# Minibinder substitutions against a DUF4440 domain-containing protein

The site on this DUF4440 domain-containing protein from Fistulina hepatica ATCC 64428 is a mostly helical stretch that mixes aromatic and aliphatic side chains with hydroxyls and lysines. A binder has to cover the greasy groups without leaving the polar ones buried and unpaired. All structures and binding outcomes here come from prediction, and none is measured.

Target sequence: MSSDAAAKWIHTYNDLMNKKDMEKLLEFGILENTVISFMNDEQHGKAAIIARWQENSQHFVSHTTEITHIDVVGKTAYAHGIGKAVLKVDPTNEIIGKSLAVFEFMDDKFELGVSKLVRLSIFTDTFDVFSKILAAKLKA

Starting 74-residue minibinder: SDDDELVDRAVDLLERAIDKIIEDAKSGGLDPDDKRRRVKTLKKAADYAIEAYPDGNRQRLFEIRAGLELYLNS

Modelled complex:
Amino acid sequence: MSSDAAAKWIHTYNDLMNKKDMEKLLEFGILENTVISFMNDEQHGKAAIIARWQENSQHFVSHTTEITHIDVVGKTAYAHGIGKAVLKVDPTNEIIGKSLAVFEFMDDKFELGVSKLVRLSIFTDTFDVFSKILAAKLKA
Amino acid sequence: SDDDELVDRAVDLLERAIDKIIEDAKSGGLDPDDKRRRVKTLKKAADYAIEAYPDGNRQRLFEIRAGLELYLNS
């Protein structure tokens, strides 16, 4: 069933993301022209996506997402999640927040390692992460 | 909205000014009181931009204000 297949695809992708296995993640779900956006900030293609992930990862001791609900409409899936992040600048505190990831696929088959993303859009509350990073930069 | 461009410009100015404070602190033998005064001035500027552009996408302004406040209260 297509919703079960999409859920399996998205959980597989999320597991690779949580493990920070960027090489396998790119091979699994990303095309040369895939667009990934974080809020309003877009990265076009594999090289830009890799660079942004490396830049962002430098701030975290850990950053994982647990998917809580997936809705599928045609070639689009809406994955709701709970993100848990620990910042290097505030390592004794865990930031917890809701997120939405909108997966736009090239097809509606959701085949593992075959179906790829045209676009992935990530929406989350960045308030605590960004404000704490700024304060730490000012303290240093 | 029409305010979005004005908010984007305010954010750019605030971020450049913050970067300048950080750069000056690294390069020149820090005066902590001057650093705090400059940060307080930027917080006032962020407060003004937040009030001036209510129809804009102000999320980054709120994040900047909060970060400046966290520093000032530390």

The binder begins with its third helix along the site, where Glu63, Ile64, Ala66, Leu70 and Tyr71 make contact. Ile18 and Ile22 of helix 1 rest on target Leu134 and Lys137, and Lys35 of helix 2 hydrogen-bonds to the backbone of target Leu138. All substitutions are in the binder, and each variant is built on and compared with the reference, the best design so far.

Variant 1. With tyrosine in place of Gln59 and aspartate in place of Glu63, both in helix 3, the modelled interaction gets stronger. Gln59 only grazes target residues 125 to 127, whereas the tyrosine packs against Met39 in a target loop, a plausible partner for an aromatic ring. The shorter Asp63 keeps the hydrogen bond to target Thr126 and the packing on Thr126 and Phe130, but gives up Phe127. Binder Ile64 also loses its hold on target Leu134. Either substitution could account for the gain, and both pass into the new reference.

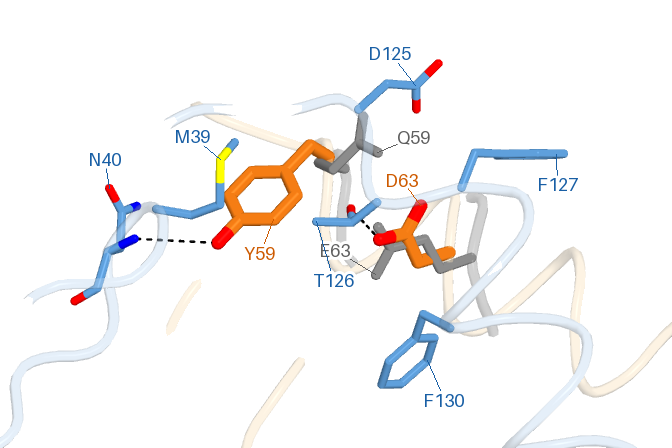
Tyr59 and Asp63 near target Met39, Thr126, Phe127 and Phe130, with old side chains gray, new ones orange and target residues blue. Only one of the repeated predictions is pictured each time, with dashes for its possible hydrogen bonds; a bond that most other predictions lack is treated as absent in the text.

Variant 2. Asparagine in place of Gly67 and glutamine in place of Leu68 give a much poorer predicted binder. The original helix 3 residues both lightly touch target Leu134 and Leu138, and Gly67 also lies near Ser131 and Ala135. The variant cannot be placed reliably on the target, so its contacts are unknown. Polar amides may suit this leucine surface badly.

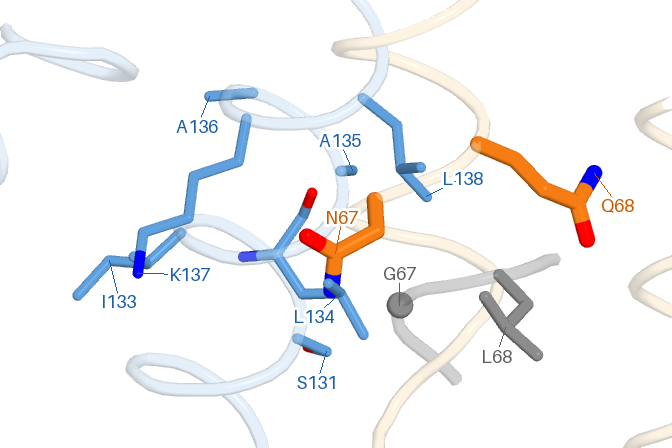
Asn67 and Gln68, laid onto the reference pose, near target Ser131, Leu134, Ala135 and Leu138.

Variant 3. Tyrosine in place of Lys35, with glutamine in place of Leu70, is strongly disfavored by the calculation. In the reference, Lys35 bonds to the target backbone while Leu70 covers target Ser131, Lys132 and Ala135. Two contact residues change at once, and no dependable binding geometry emerges to show which matters more.

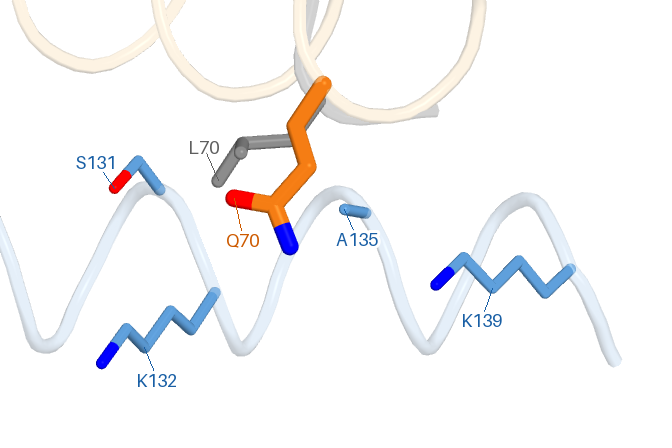
Gln70 in place of leucine, laid onto the reference pose, beside target Ser131, Lys132 and Ala135.

Variant 4. With arginine in place of Ala25 and glutamine in place of Leu70, the modelled interaction gets much weaker. Position 25, in helix 1, makes no lasting target contact either way. Gln70 still packs on target Lys132 and Ala135 but loses Ser131. An amide is probably a poor replacement for leucine's branched hydrocarbon here, though an indirect effect of the arginine is possible.

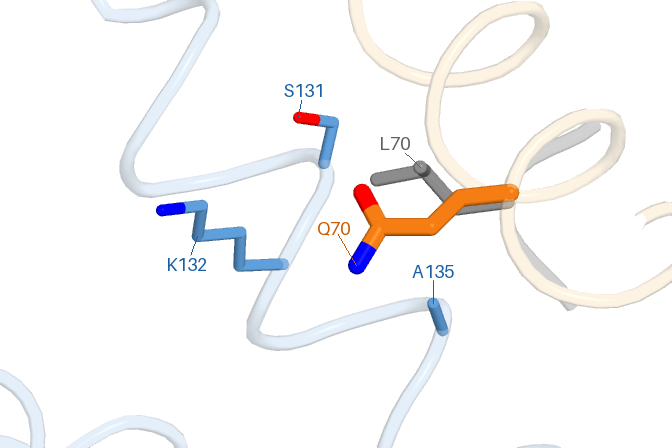
Gln70 in place of leucine, with target Ser131, Lys132 and Ala135.

Variant 5. Threonine in place of Gly67 and tyrosine in place of Ser74 make a far poorer predicted binder. The terminal Ser74 only brushes target Lys139 in the reference, and the variant's placement is too uncertain to read contacts from. Threonine's branch close to the backbone may crowd the target helix where glycine fits.

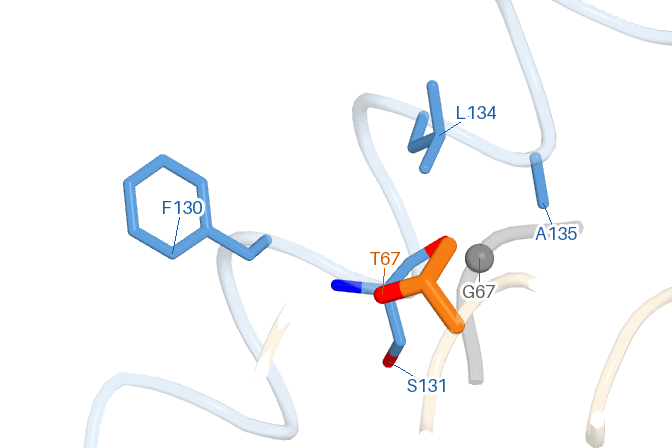
Thr67 in place of glycine, near target Phe130, Ser131, Leu134 and Ala135.

Variant 6. The combination of isoleucine in place of Lys35 and lysine in place of Gly67 is heavily disfavored by the calculation, and yields no trustworthy complex. Isoleucine's side chain cannot supply the hydrogen bond to target Leu138, and lysine adds length and charge where the helices approach closely. Either could be responsible.

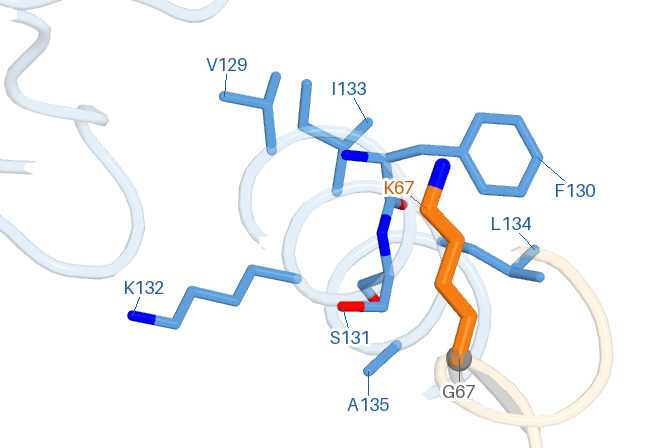
Lys67 in place of glycine, laid onto the reference pose, beside target residues Val129 to Ala135.

Variant 7. With leucine in place of Tyr59 and valine in place of Leu68, predicted binding gets much weaker. The ring that rests on target Met39 is removed, and the side chain near target Leu134 and Leu138 is shortened. Both positions remain hydrophobic, which suggests that shape matters too, but the model settles on no clear arrangement.

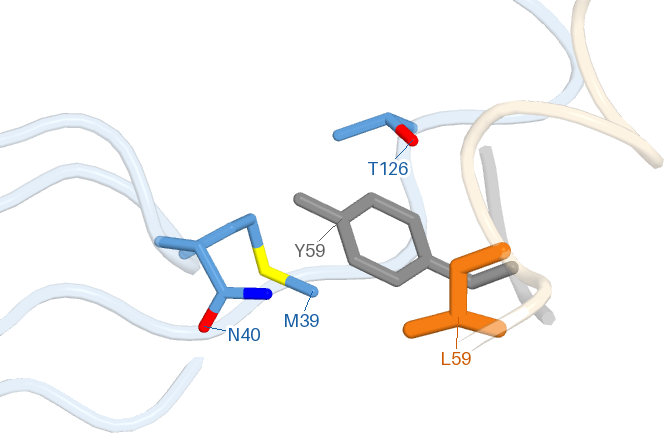
Leu59 in place of tyrosine, near target Met39, Asn40 and Thr126.

Variant 8. Glutamate in place of Asp63 and aspartate in place of Ser74 give a poorer predicted binder. Glu63 keeps the bond to target Thr126 and regains Phe127, while Asp74 packs on target Lys139 and forms a salt bridge with it. Binder Tyr59 leaves target Met39 and hydrogen-bonds to Asp125 and the backbone of Thr126 and Phe127. The new polar contacts, which must compete with water, may not repay the lost methionine packing.

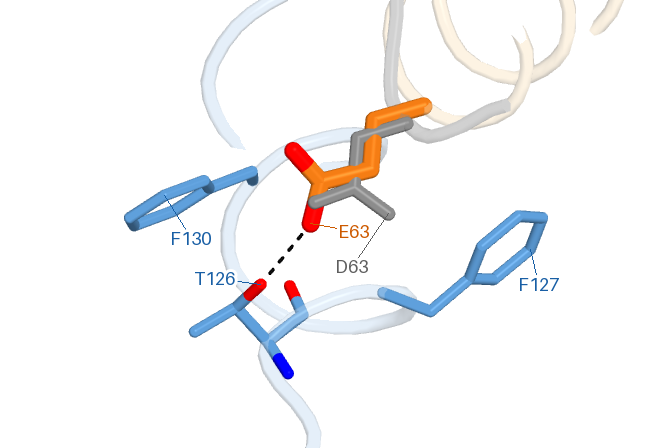
Glu63 in place of aspartate, with target Thr126, Phe127 and Phe130.

Variant 9. With alanine in place of Thr41 and glycine in place of Ala66, the modelled interaction gets much stronger. Position 41, in helix 2, has no persistent target contact before or after. Ala66 in helix 3 packs on target Phe127, whereas glycine only skims Phe127 and Ser131, so these contacts do not explain the gain. Removing the methyl group might let the helices settle together, or Ala41 might stabilize its own helix. Both substitutions join the reference.

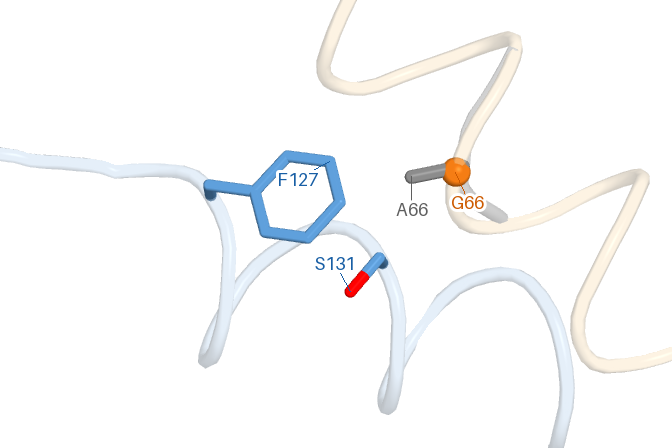
Gly66 in place of alanine, opposite target Phe127 and Ser131.

Variant 10. Asparagine in place of Glu15, with tyrosine in place of Lys35, is strongly disfavored by the calculation. Position 15, in helix 1, stays out of steady contact, and Tyr35 still hydrogen-bonds to the backbone of target Leu138. Binder Ile64, however, loses the packing it has on target Phe130 in the current reference. The bulky ring may shift the binder, but its effect cannot be separated from that of Asn15.

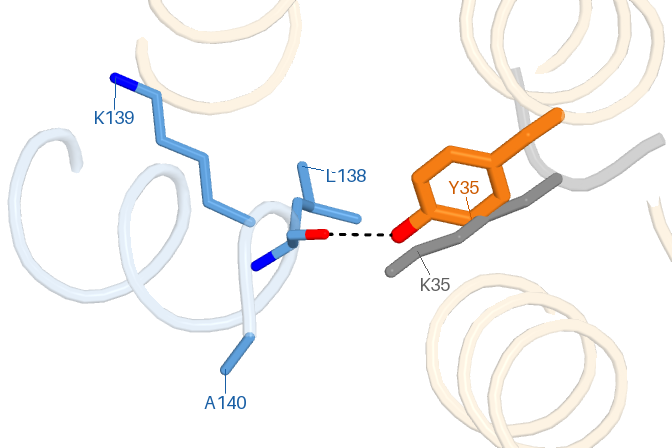
Tyr35 in place of lysine, near target Leu138, Lys139 and Ala140.

Variant 11. Glutamate in place of Asp63 and tyrosine in place of Gly66 make a much poorer predicted binder. Tyr66 packs on target Phe127 and Ser131, and Glu63 adds packing on Phe127 and hydrogen bonds involving Phe127 and Ser131. Meanwhile, binder Tyr59 trades target Met39 for the polar contacts seen in variant 8, and Ile64 comes off target Phe130. The extra bulk seems to gain local contacts at the expense of hydrophobic packing nearby.

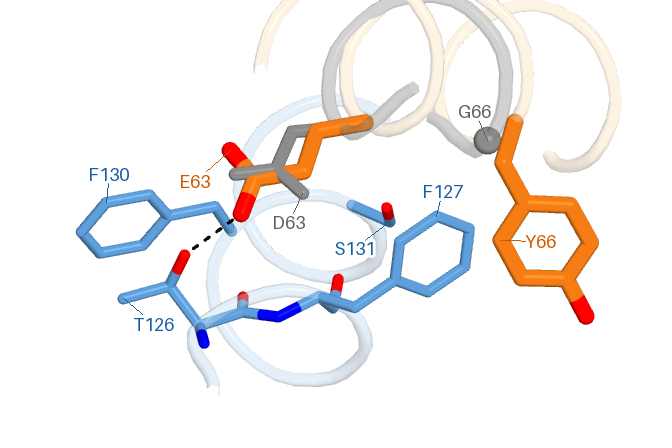
Glu63 and Tyr66 in place of aspartate and glycine, with target Thr126, Phe127, Phe130 and Ser131.

Variant 12. With valine in place of Ile18 and serine in place of Leu70, the modelled interaction gets weaker. Ile18 packs on target Leu134, but valine only just reaches Leu134 and Leu138. Ser70 gives up leucine's packing for faint contact with target Ala135 and Lys139. Both smaller side chains probably leave nonpolar surface uncovered.

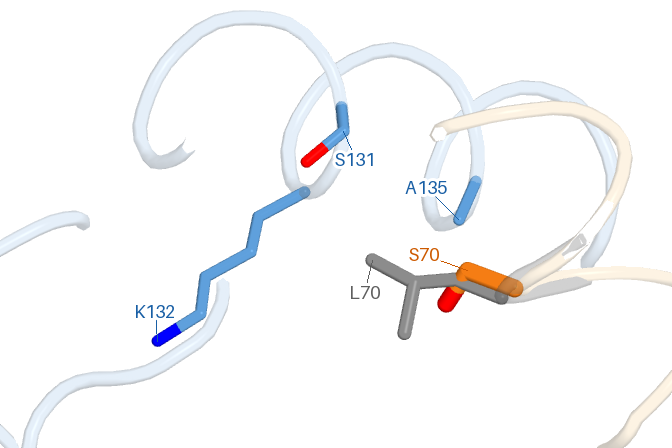
Ser70 in place of leucine, with target Ser131, Lys132 and Ala135.

Variant 13. Glutamate in place of Asp63, with asparagine in place of Ser74, is heavily disfavored by the calculation. Asn74 grazes target Lys139 just as serine does. Glu63 adds packing on target Phe127 and a hydrogen bond from its backbone to Ser131, and binder Tyr59 gains a bond to target Thr126. These contacts do not explain the loss, although its recurrence with Glu63 suggests that the shorter acid fits better.

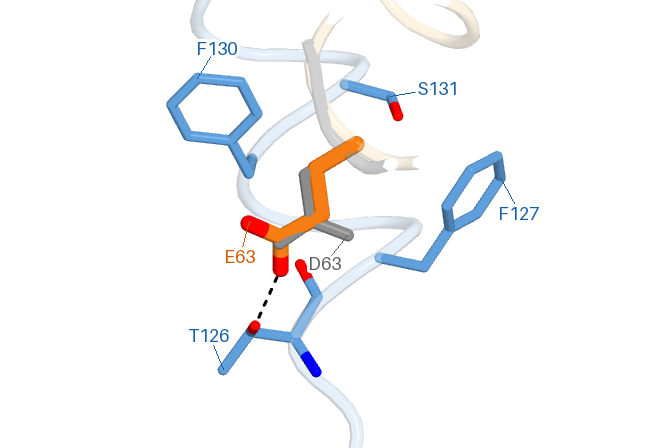
Glu63 in place of aspartate, with target Thr126, Phe127, Phe130 and Ser131.

Variant 14. Phenylalanine in place of Tyr59 and methionine in place of Leu70 produce a far poorer predicted binder. Met70 covers the same target residues as leucine, while Phe59 leaves target Met39 and finds no other steady partner. The tyrosine hydroxyl may help position the ring, though methionine's greater flexibility could also carry a cost.

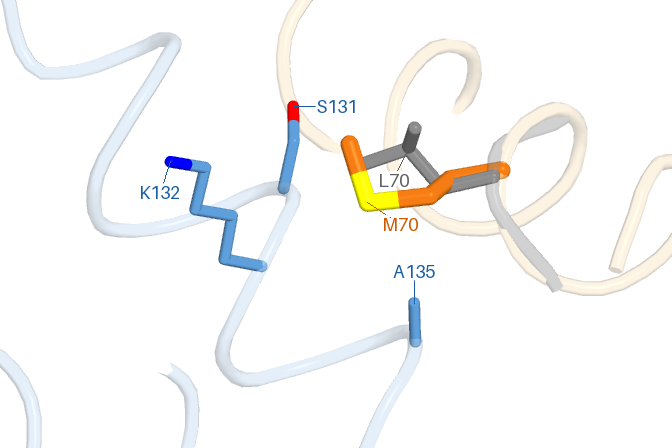
Met70 in place of leucine, with target Ser131, Lys132 and Ala135.

Variant 15. With isoleucine in place of Val39 and tyrosine in place of Gly66, predicted binding gets much weaker. Binder Val39, in helix 2, makes only glancing contact with target Leu138 in the reference. The variant has no reliable docked structure, but as in variant 11, a large ring opposite target Phe127 may obstruct close approach.

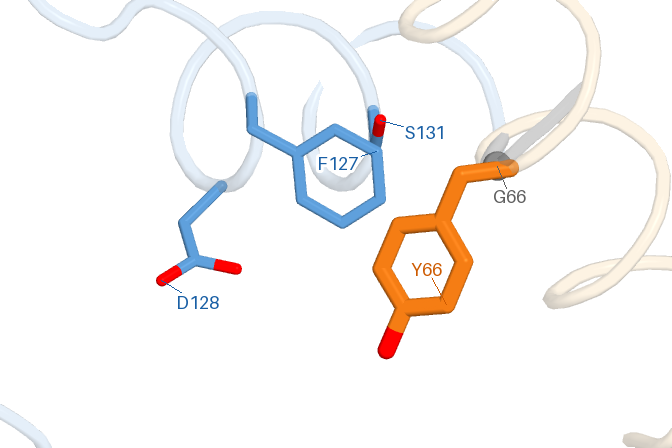
Tyr66 in place of glycine, near target Phe127, Asp128 and Ser131.

Variant 16. Tyrosine in place of Phe62, with leucine in place of Gly67, is strongly disfavored by the calculation. Phe62, in helix 3, only skims target Phe127, and the variant's position on the target is unresolved. Leucine would match the chemistry of target Leu134 and Leu138, so the trouble at position 67 may be lack of room, though Tyr62 could contribute.

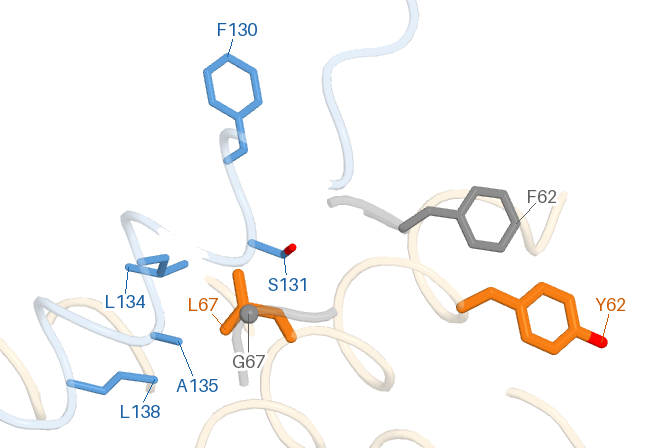
Tyr62 and Leu67, laid onto the reference pose, near target Phe130, Ser131, Leu134, Ala135 and Leu138.

The best design is variant 9, carrying Ala41, Tyr59, Asp63 and Gly66. It has a confidently modelled interface and is a far better predicted binder than the starting design.

Final sequence: SDDDELVDRAVDLLERAIDKIIEDAKSGGLDPDDKRRRVKALKKAADYAIEAYPDGNRYRLFDIRGGLELYLNS

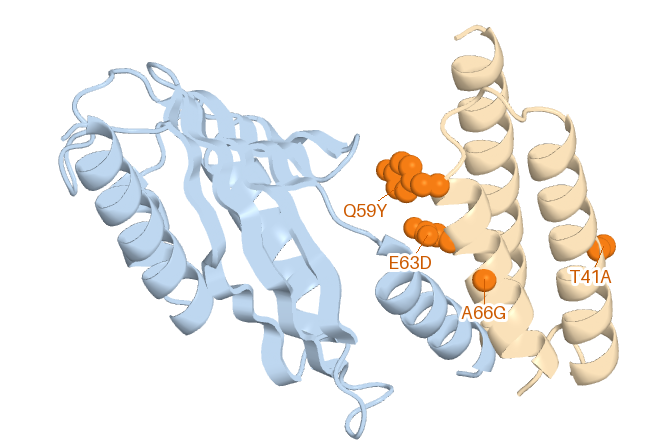
The final complex, with the target pale blue, the binder pale orange and side chains that differ from the start as orange spheres.

Against this target, the predictions favor a closely fitting helix with hydrophobic support. Binder Leu70 covers target Ser131, Lys132 and Ala135, Tyr71 lies on Ala135, Leu138 and Lys139, and Ile64 meets Phe130. From helix 1, Ile18 packs on target Leu134 and Ile22 on Lys137 and Leu138. The favored designs also have tyrosine at 59 against target Met39, a short acid at 63 bonded to Thr126, and lysine at 35 bonded to the Leu138 backbone. Glycine is preferred at 66 and 67, and alanine at 41 accompanies the large gain without steadily touching the target.

The calculations disfavor designs with bulk at 66 or 67, replacements for Leu70, Lys35 or Tyr59, or extra polar contacts that displace hydrophobic packing. Because every variant changes two residues, these preferences for individual positions remain inferences.